# Designing a minibinder against a VapC family toxin

The target is a type II toxin-antitoxin system VapC family toxin from Hyphomicrobiales.

Target sequence: MFNKVKSLEAQKLLKITSTLDILVGDLVMYEVLRGARDDLHARRLEKDLRCFRIEPILSPAIAQKAAENYRKLRSLGITIRKDSDILIGTFCIENGHILMHKDRDFLPMVQHLDLEDY

Starting binder sequence: GSSSSLFIVVMSFPARFRDAVFRAARELAEEIEEERGLNVYMAASAPKKEREGRSSVVFIFEAEGDDQIDAVLDAIFEVAERLQEVVEELERAQ

Predicted starting complex, target first:
């Protein structure tokens, strides 16, 4: 799918600067690399991802808060269909982010928790 | 697991560029969702929560299986490259 020319050009274009700082979650590394066909392919994918700074983004604190938020909604008779949505919404609440592109499953978090939308 | 996977990308930039970057990021999220068939979430730092004159956007991509991983990786590079271009252009105009 990817070629070496794209990866090299991406590295040049995505040089770390004080202007745009790009952080990719460490679980992205896991998910991408587990899908590799073999070790050679995995090394190529890792090289592409190393264009970015790789850091943990979801933390035990976020997980605890998400579980608490899930229980709060459940106590109101509301069940979030996807675990990913409660995690995304909680990440935005705890980090002071406004959700600007999402589906309708986030409405309960806006209505009953501190999630802001646009 | 065989369930969906989340791919989180956080991009930080000078707060003075927030209006242009938020607009570009929201537009990119819509384009990627439509063109690549990915579940895309996009969030932006609330201005009152900005620190040290910096703002941020977050892209979160959700893959419904291994067959979408290549598309997600392409999308990560696309949002990174496009927003890098936006920021660089805004810097030159300063």
């Amino acid at each position: 799918m990817f070629n070496k020319v794209k990866s090299l050009e991406a590295q040049k274009l995505l040089k770390i600067t004080s202007t745009l700082d790009i952080l990719v979650g460490d679980l992205v590394m896991y998910e991408v690399l587990r899908g590799a066909r073999d070790d050679l392919h995995a090394r190529r994918l890792e090289k592409d991802l190393r264009c970015f700074r790789i850091e943990p983004i979801l933390s035990p604190a976020i997980a605890q808060k998400a579980a608490e938020n899930y229980r709060k909604l459940r106590s109101l008779g509301i069940t979030i269909r996807k675990d990913s949505d409660i995690l995304i919404g909680t990440f935005c609440i705890e980090n002071g982010h406004i959700l600007m592109h999402k589906d309708r499953d986030f409405l309960p978090m806006v209505q009953h928790l501190d999630l802001e939308d646009y | 697991g065989s369930s969906s996977s989340l791919f989180i990308v956080v991009m930080s930039f000078p707060a003075r560029f927030r209006d242009a970057v938020f607009r570009a990021a929201r537009e990119l999220a819509e384009e990627i969702e439509e063109e690549r068939g990915l579940n895309v979430y996009m969030a932006a730092s609330a201005p009152k929560k900005e620190r040290e004159g910096r703002s941020s956007v977050v892209f979160i991509f959700e893959a419904e299986g291994d067959d979408q991983i290549d598309a997600v990786l392409d999308a990560i590079f696309e949002v990174a490259e496009r927003l890098q271009e936006v920021v660089e252009e805004l810097e030159r105009a300063q």

All structures and binding changes described here are computed predictions, not measurements.

1. The first mutant is A43P+I69V. Binder A43, in strand 2, rests against target H97 and L99, and binder I69, in helix 2, against target V32. The interface with the target is predicted to bind far worse, and the starting design remains the current lead. No reliable bound structure emerges. Proline lacks a backbone NH and fits poorly in strands, so it may distort the stretch that pairs with the target, although I69V could also contribute.

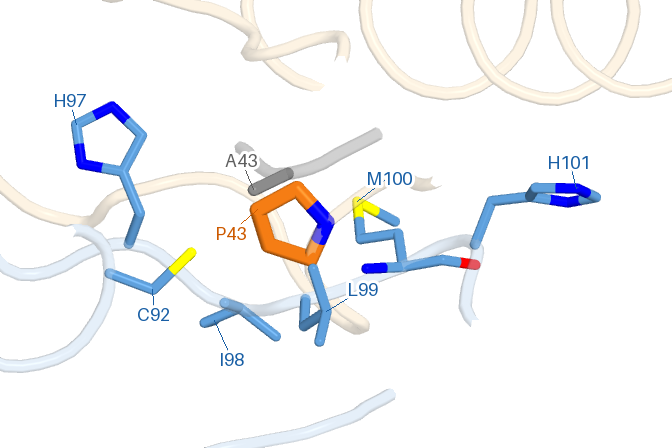
A43P laid onto the earlier design's pose near target H97, I98, L99 and M100, with the old side chain gray, the new one orange and target residues blue. The close-ups each come from a single predicted structure, whose polar contacts are dashed; the discussion ignores those that don't recur across predictions.

2. In V40T+S56Q+E81R, binder S56 of strand 3 starts with a hydrogen bond to target H97, while V40 only grazes target H101 and E81 grazes target A10 and L14. Against the target, the mutant makes for a better predicted binder and becomes the current lead. Binder Q56 keeps the hydrogen bond, T40 brushes target K102, and R81 finds no lasting partner. The longer glutamine may reach the histidine more comfortably, but the contacts do not clearly explain the gain.

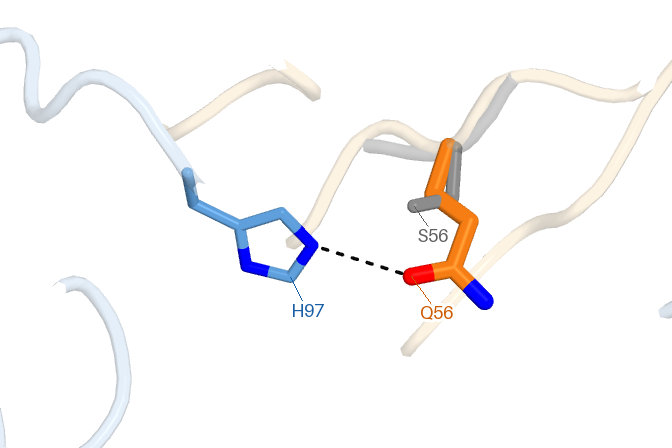
S56Q beside target H97.

3. Next is F13W+D66E+A80L. Binder F13 lies against target L20, D66 forms a salt bridge with target R34, and A80, in helix 2, touches target F52. Against the current lead, the mutant likely loses on predicted binding, and by a wide margin. Binder W13 and E66 keep those partners, but L80 meets target I22 instead, and binder strand 1 loses packing on target V24 and L58. The added bulk may push that strand out of place.

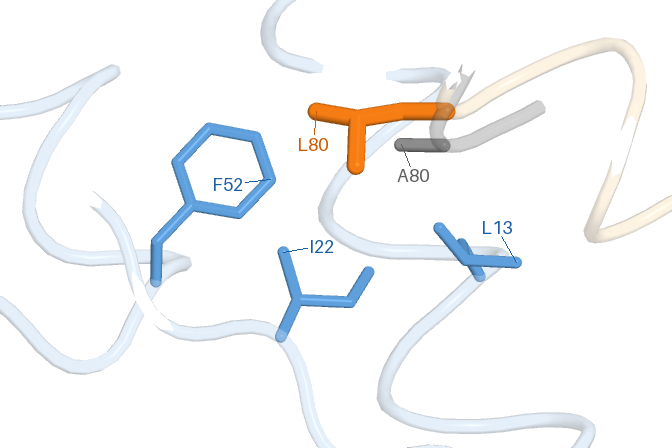
A80L among target L13, I22 and F52.

4. V10S+V58Y+F77H alters binder V10, whose backbone pairs with target L23; V58, which sits on target F91; and F77, which covers target D48 and F52. With these substitutions present, the binder's hold is predicted to loosen greatly. Binder S10 keeps the pairing and H77 keeps only target F52. Binder Y58 adds a hydrogen bond to target H97, while Q56 loses its own. The new bond thus looks like an exchange, and polar groups at largely nonpolar sites may be costly.

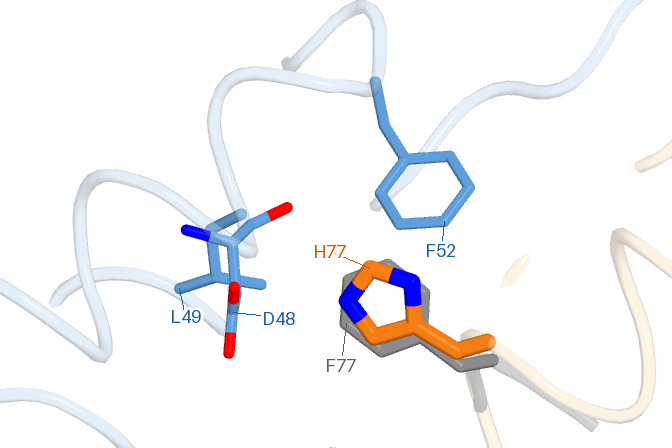
F77H beside target D48, L49 and F52.

5. In L6A+E33T+E62Q, binder L6 is a loop residue touching target S84 and I88. Binder E33 and E62 form salt bridges with target K102 and K82, respectively. Predicted binding after these substitutions is reduced. Binder A6 retains only target I88, T33 has no regular partner, and Q62 hydrogen-bonds to target S84 and D85. Neutral hydrogen bonds apparently fail to repay the lost charge pairs and the smaller nonpolar surface.

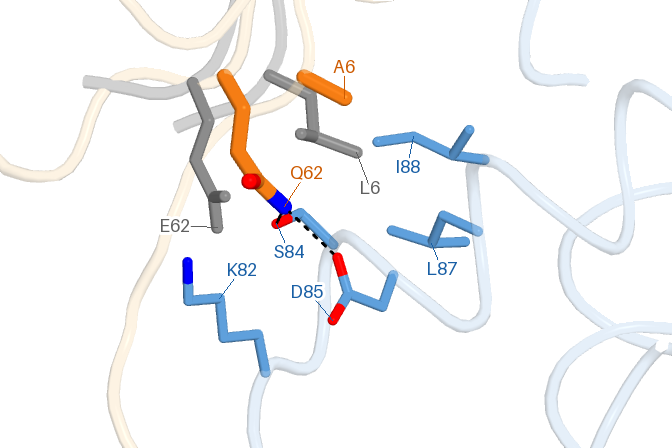
E62Q and L6A near target K82, S84, D85 and I88.

6. F22Y+A44S+E91Y changes binder F22, which grazes target Y118; A44, whose backbone pairs with target I98; and E91, which hydrogen-bonds to target T19. In silico, the mutant should lower affinity for the target. Binder Y22 remains peripheral and S44 gains a hydrogen bond to target Y118. Binder Y91 still touches target T19 but no longer bonds to it, and binder P14 loses contact with that threonine. A bulky ring may sit poorly against this target loop.

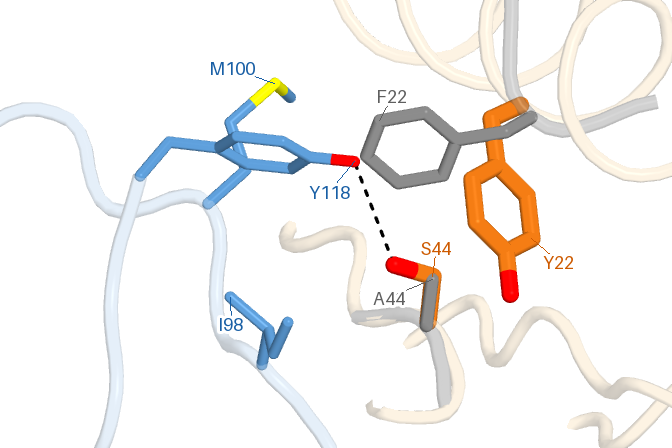
A44S and F22Y near target I98, M100 and Y118.

7. V10D+D66Y+V87I involves binder V10, paired with target L23; D66, salt-bridged to target R34; and V87, resting on target T19. For this mutant, the interface is predicted to bind worse. Binder D10 keeps its backbone bond and I87 its contact, but Y66 merely leans on the arginine, and binder Q56 loses its bond to target H97. A plausible cost is the carboxylate at position 10, since aspartate favors neither strands nor nonpolar surroundings.

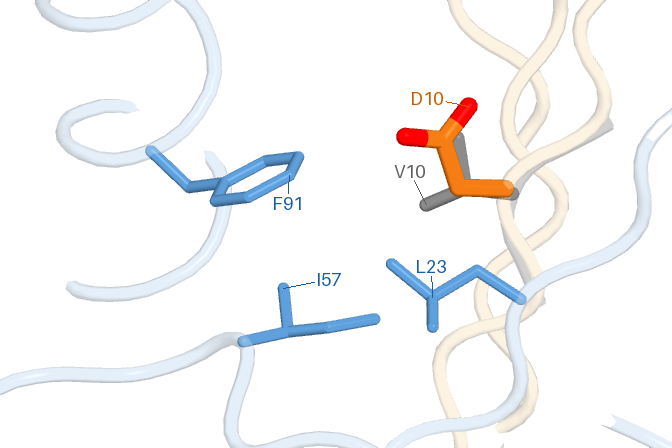
V10D near target L23, I57 and F91.

8. In A43D+R54H, binder A43 touches target L99, and binder R54, in strand 3, donates a hydrogen bond to the backbone of target T19. Against the target, the pair makes for a far worse predicted binder. The model finds no dependable way to dock it. Position 43 faces a largely nonpolar patch, where burying a charge would be expensive, so aspartate is the likelier cause, though it is not tested alone.

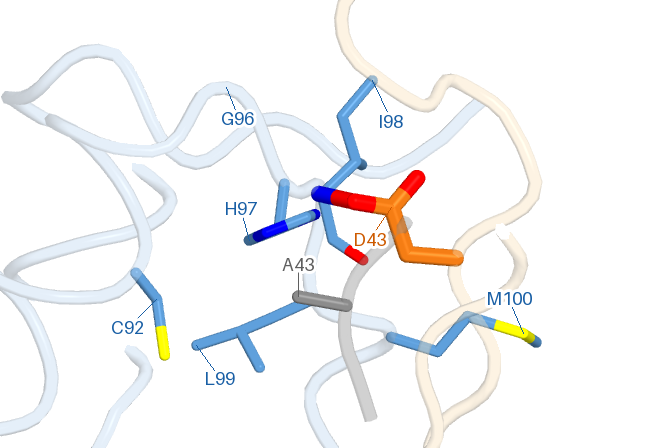
A43D near target C92, H97, I98 and L99.

9. L6V+M42V shortens binder L6, which touches target S84 and I88, and M42, which lies on target M100 and pairs with its backbone. Against the current lead, the mutant likely loses on predicted binding. Both valines keep those partners, so the contacts explain little. Short, beta-branched side chains may simply fill these sites less well.

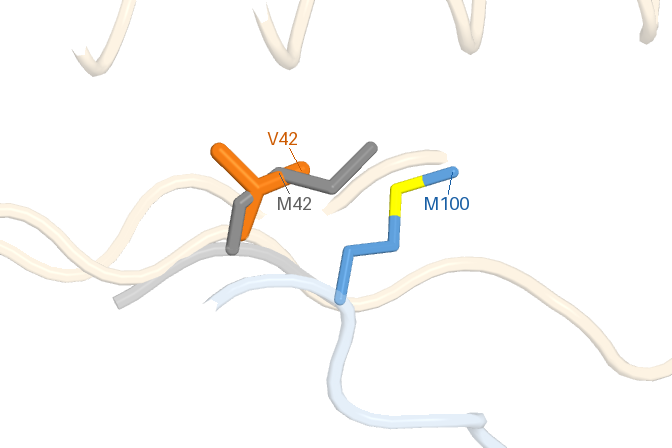
M42V beside target M100.

10. S5Y+E91Y replaces two hydrogen-bonding residues, binder S5 at target E31 and binder E91 at target T19. With both tyrosines present, the binder's hold is expected to loosen sharply. Binder Y5 bonds to target R34 instead, and Y91 touches target T19 without bonding. Binder V9, F13 and P14 all lose their packing, suggesting that large rings near both ends of strand 1 unseat it.

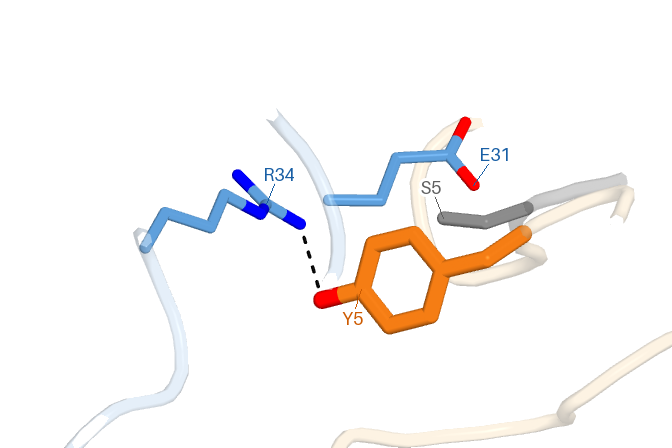
S5Y beside target E31 and R34.

11. In L6M+F7Y+K49E, binder L6 contacts target S84 and I88, F7 contacts target V28 and E31, and K49 contacts target G96. Binding after these substitutions is computed to be reduced. All of those contacts survive, and binder M6 adds target L87. Elsewhere, binder E62 comes close to the like-charged target D85, and binder I69 leaves target E31. Repulsion may contribute, but no single substitution can be blamed.

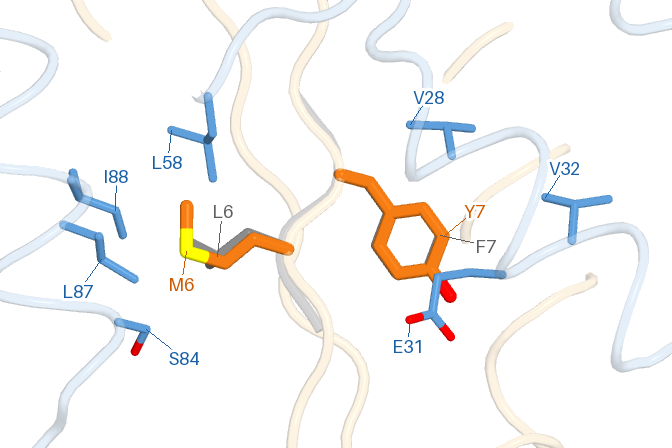
L6M and F7Y near target V28, E31, S84, L87 and I88.

12. F7L+M42L+K48R changes binder F7, against target V28 and E31; M42, against target M100; and K48, which only brushes target E116. In silico, the mutant should raise affinity, and it becomes the current lead. Binder L7 adds target L27, L42 keeps the methionine's contacts, and R48 forms a salt bridge with target E116. Binder L6 also gains target L58 and L87. Leucine at position 7 may let this segment settle closer to the target, though the three substitutions share the credit.

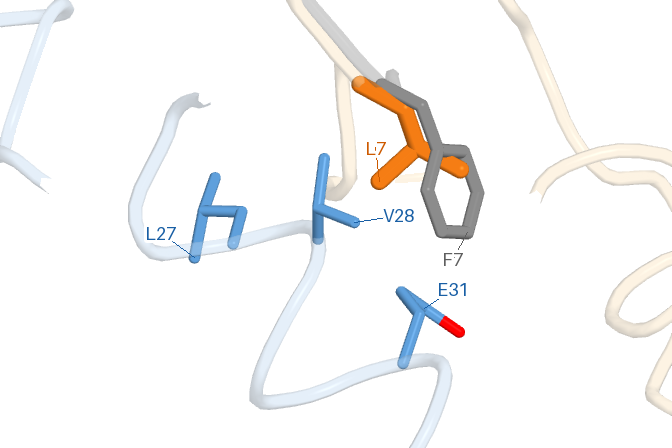
F7L against target L27, V28 and E31.

13. R48K+D74E+I76L alters two salt-bridging residues, binder R48 at target E116 and D74 at target K6, along with I76 on target F52. For this mutant, the interface is predicted to bind about the same, so the current lead stays. Both bridges disappear, while binder L76 adds target V24 and binder V9 loses it. These bridges seem to contribute little, perhaps because water competes for the charges, unless the new packing offsets their loss.

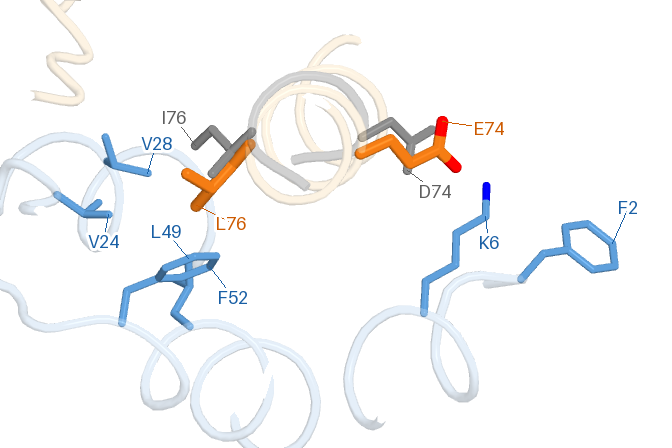
I76L and D74E near target K6, V24 and F52.

14. In L7H+V10E+A43L, binder L7 touches target L27, V28 and E31, V10 pairs with target L23, and A43 touches target L99. Against the target, the mutant makes for a worse predicted binder. Binder L43 spreads across target F91, C92, H97 and L99, and E10 keeps its backbone bond. However, H7 loses target V28, and binder S5 lets go of target E31. The polar substitutions in strand 1 may outweigh any benefit from the leucine.

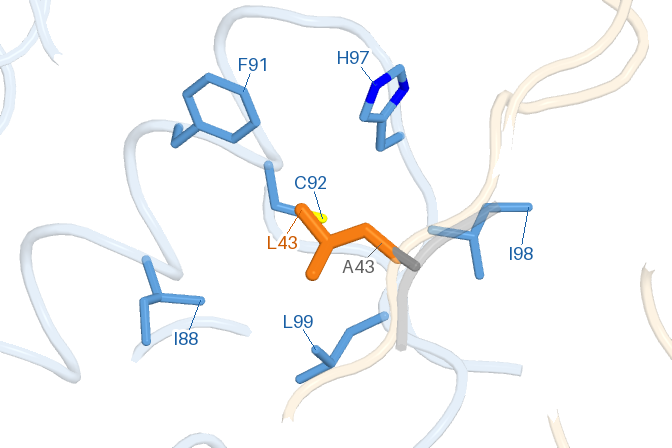
A43L among target F91, C92, H97 and L99.

15. A44S+A80V+E91A changes binder A44, paired with target I98; A80, on target F52; and E91, hydrogen-bonded to target T19. Against the current lead, it likely ties on predicted binding and is not kept. Binder S44 again bonds to target Y118, V80 shifts to target I22, and A91 nearly loses contact. The bond to target T19 therefore looks dispensable, which points to bulk as the more likely problem with E91Y.

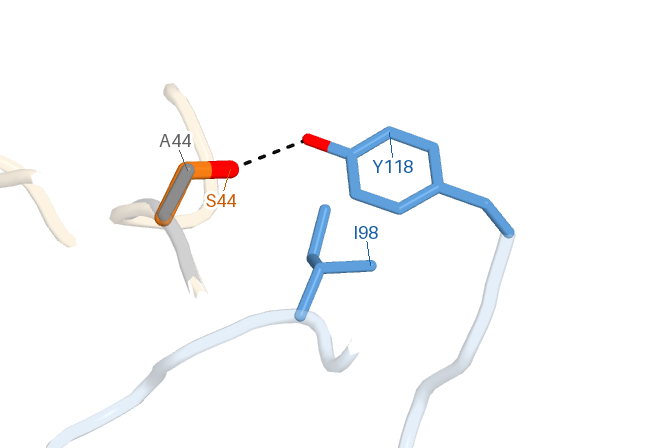
A44S beside target I98 and Y118.

16. In S4E+R54I+F77N, binder S4 has no regular target partner, R54 bonds to the backbone of target T19, and F77 touches target A10 and F52. With these substitutions present, the binder's grip is predicted to stay about the same, and the current lead stands. Binder E4 and I54 make no lasting contacts, and N77 only skims target F52. Neither the arginine nor the ring appears essential, so the losses in mutants 8 and 4 may owe more to their other substitutions.

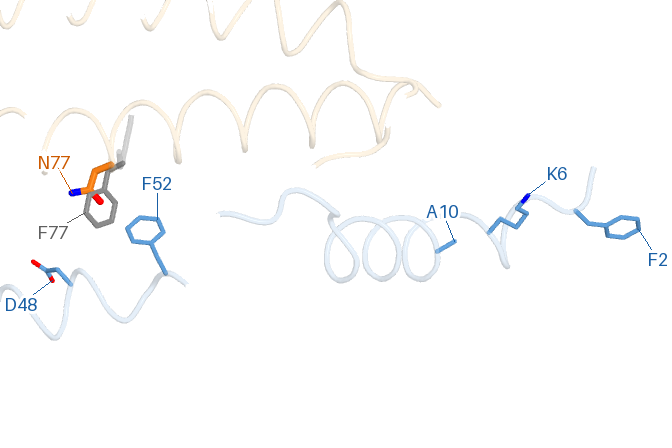
F77N near target A10, D48 and F52.

17. L42W+D66E enlarges binder L42, on target M100, and D66, salt-bridged to target R34. Predicted binding after the pair is essentially unchanged, and it is not carried forward. Binder W42 keeps the packing and backbone bond, binder R26 loses target M100, and E66 loses the bridge. Position 42 seems to have room for a large ring, and D66E alone is unlikely to explain the drop in mutant 3.

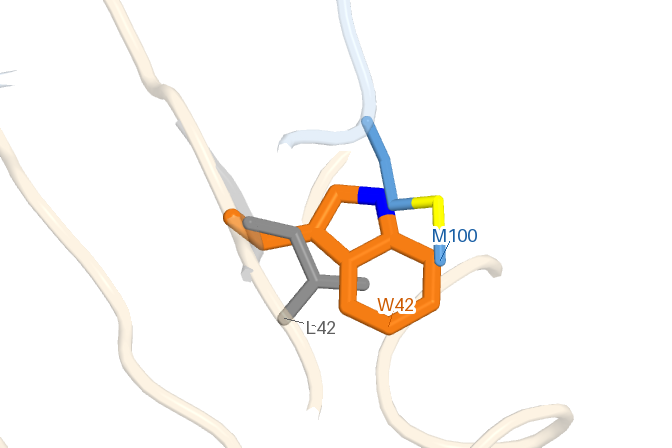
L42W beside target M100.

18. A43L+Q84A changes binder A43, on target L99, and Q84, in helix 2, on target L20. In silico, the pair should raise affinity, and it becomes the current lead. Binder L43 again reaches target F91, C92, H97 and L99, while A84 touches target L13. Leucine probably fills space that alanine leaves empty, a benefit that its companions in mutant 14 may have masked. The smaller residue at position 84 may also help helix 2 settle.

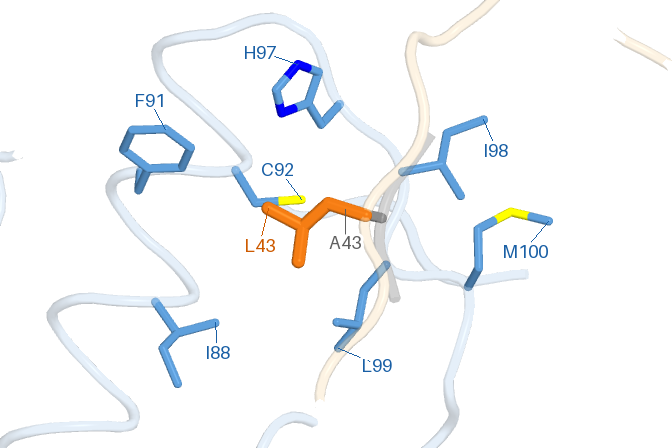
A43L near target F91, C92, H97 and L99.

19. In L42M+L43V+L90A, binder L42 lies on target M100, L43 contacts target F91, C92, H97 and L99, and L90 has no regular target partner. For this mutant, the interface is predicted to bind far worse. Binder M42 keeps its contacts, V43 no longer reaches target F91, and binder V87 and E88 lose target L20 and I16. Valine may be the wrong shape for this site. Yet earlier leads manage with alanine there, so L90A may also matter by unsettling the end of helix 2.

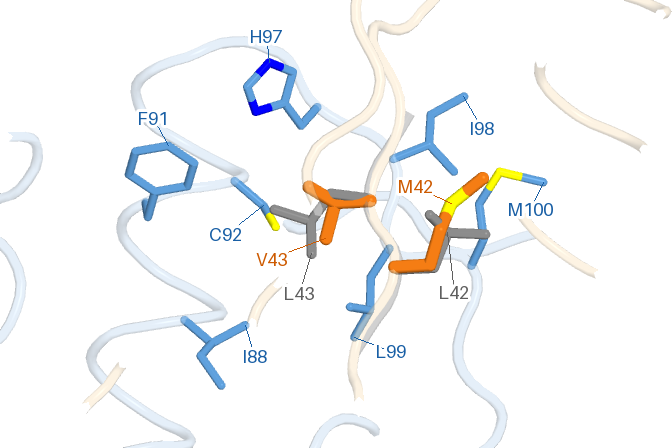
L43V and L42M near target F91, C92, L99 and M100.

The best design overall is mutant 18, predicted to bind far better than the start. It carries F7L+V40T+M42L+A43L+K48R+S56Q+E81R+Q84A, and its interface is modelled with confidence.

Final binder sequence: GSSSSLLIVVMSFPARFRDAVFRAARELAEEIEEERGLNTYLLASAPRKEREGRSQVVFIFEAEGDDQIDAVLDAIFEVARRLAEVVEELERAQ

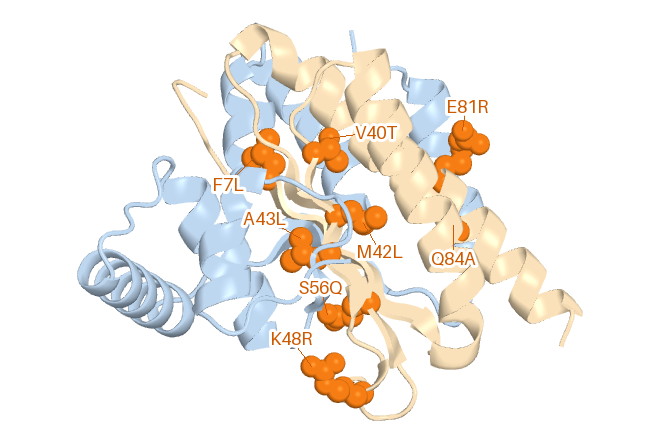
The whole final complex, with the target pale blue, the binder pale orange and side chains that differ from the start as orange spheres.

The predictions favor a binder that pairs its backbone with two target segments. Binder residues 8, 10 and 12 bond to target G25, L23 and D21, while binder residues 42, 44 and 46 bond to target M100, I98 and G96. Around this framework, they favor leucine at binder position 43 against target F91, C92, H97 and L99, leucine at 7 against target L27 and V28, and leucine at 6 against target L87 and I88. Position 42 suits a sizeable nonpolar side chain over target M100, and valine is favored at 10 and 58. Helix 2 covers target F2, L13, V32 and F52, with alanine at binder positions 80 and 84.

Among polar contacts, the best design keeps binder S5 at target E31, Q56 at target H97 and E62 at target K82, whereas those from binder positions 48, 54, 66, 74 and 91 appear more negotiable. The predictions argue against proline or aspartate at 43, polar residues at 7 and 10, and tyrosine at 5 or 91. Because every mutant combines substitutions, each of these preferences remains an inference.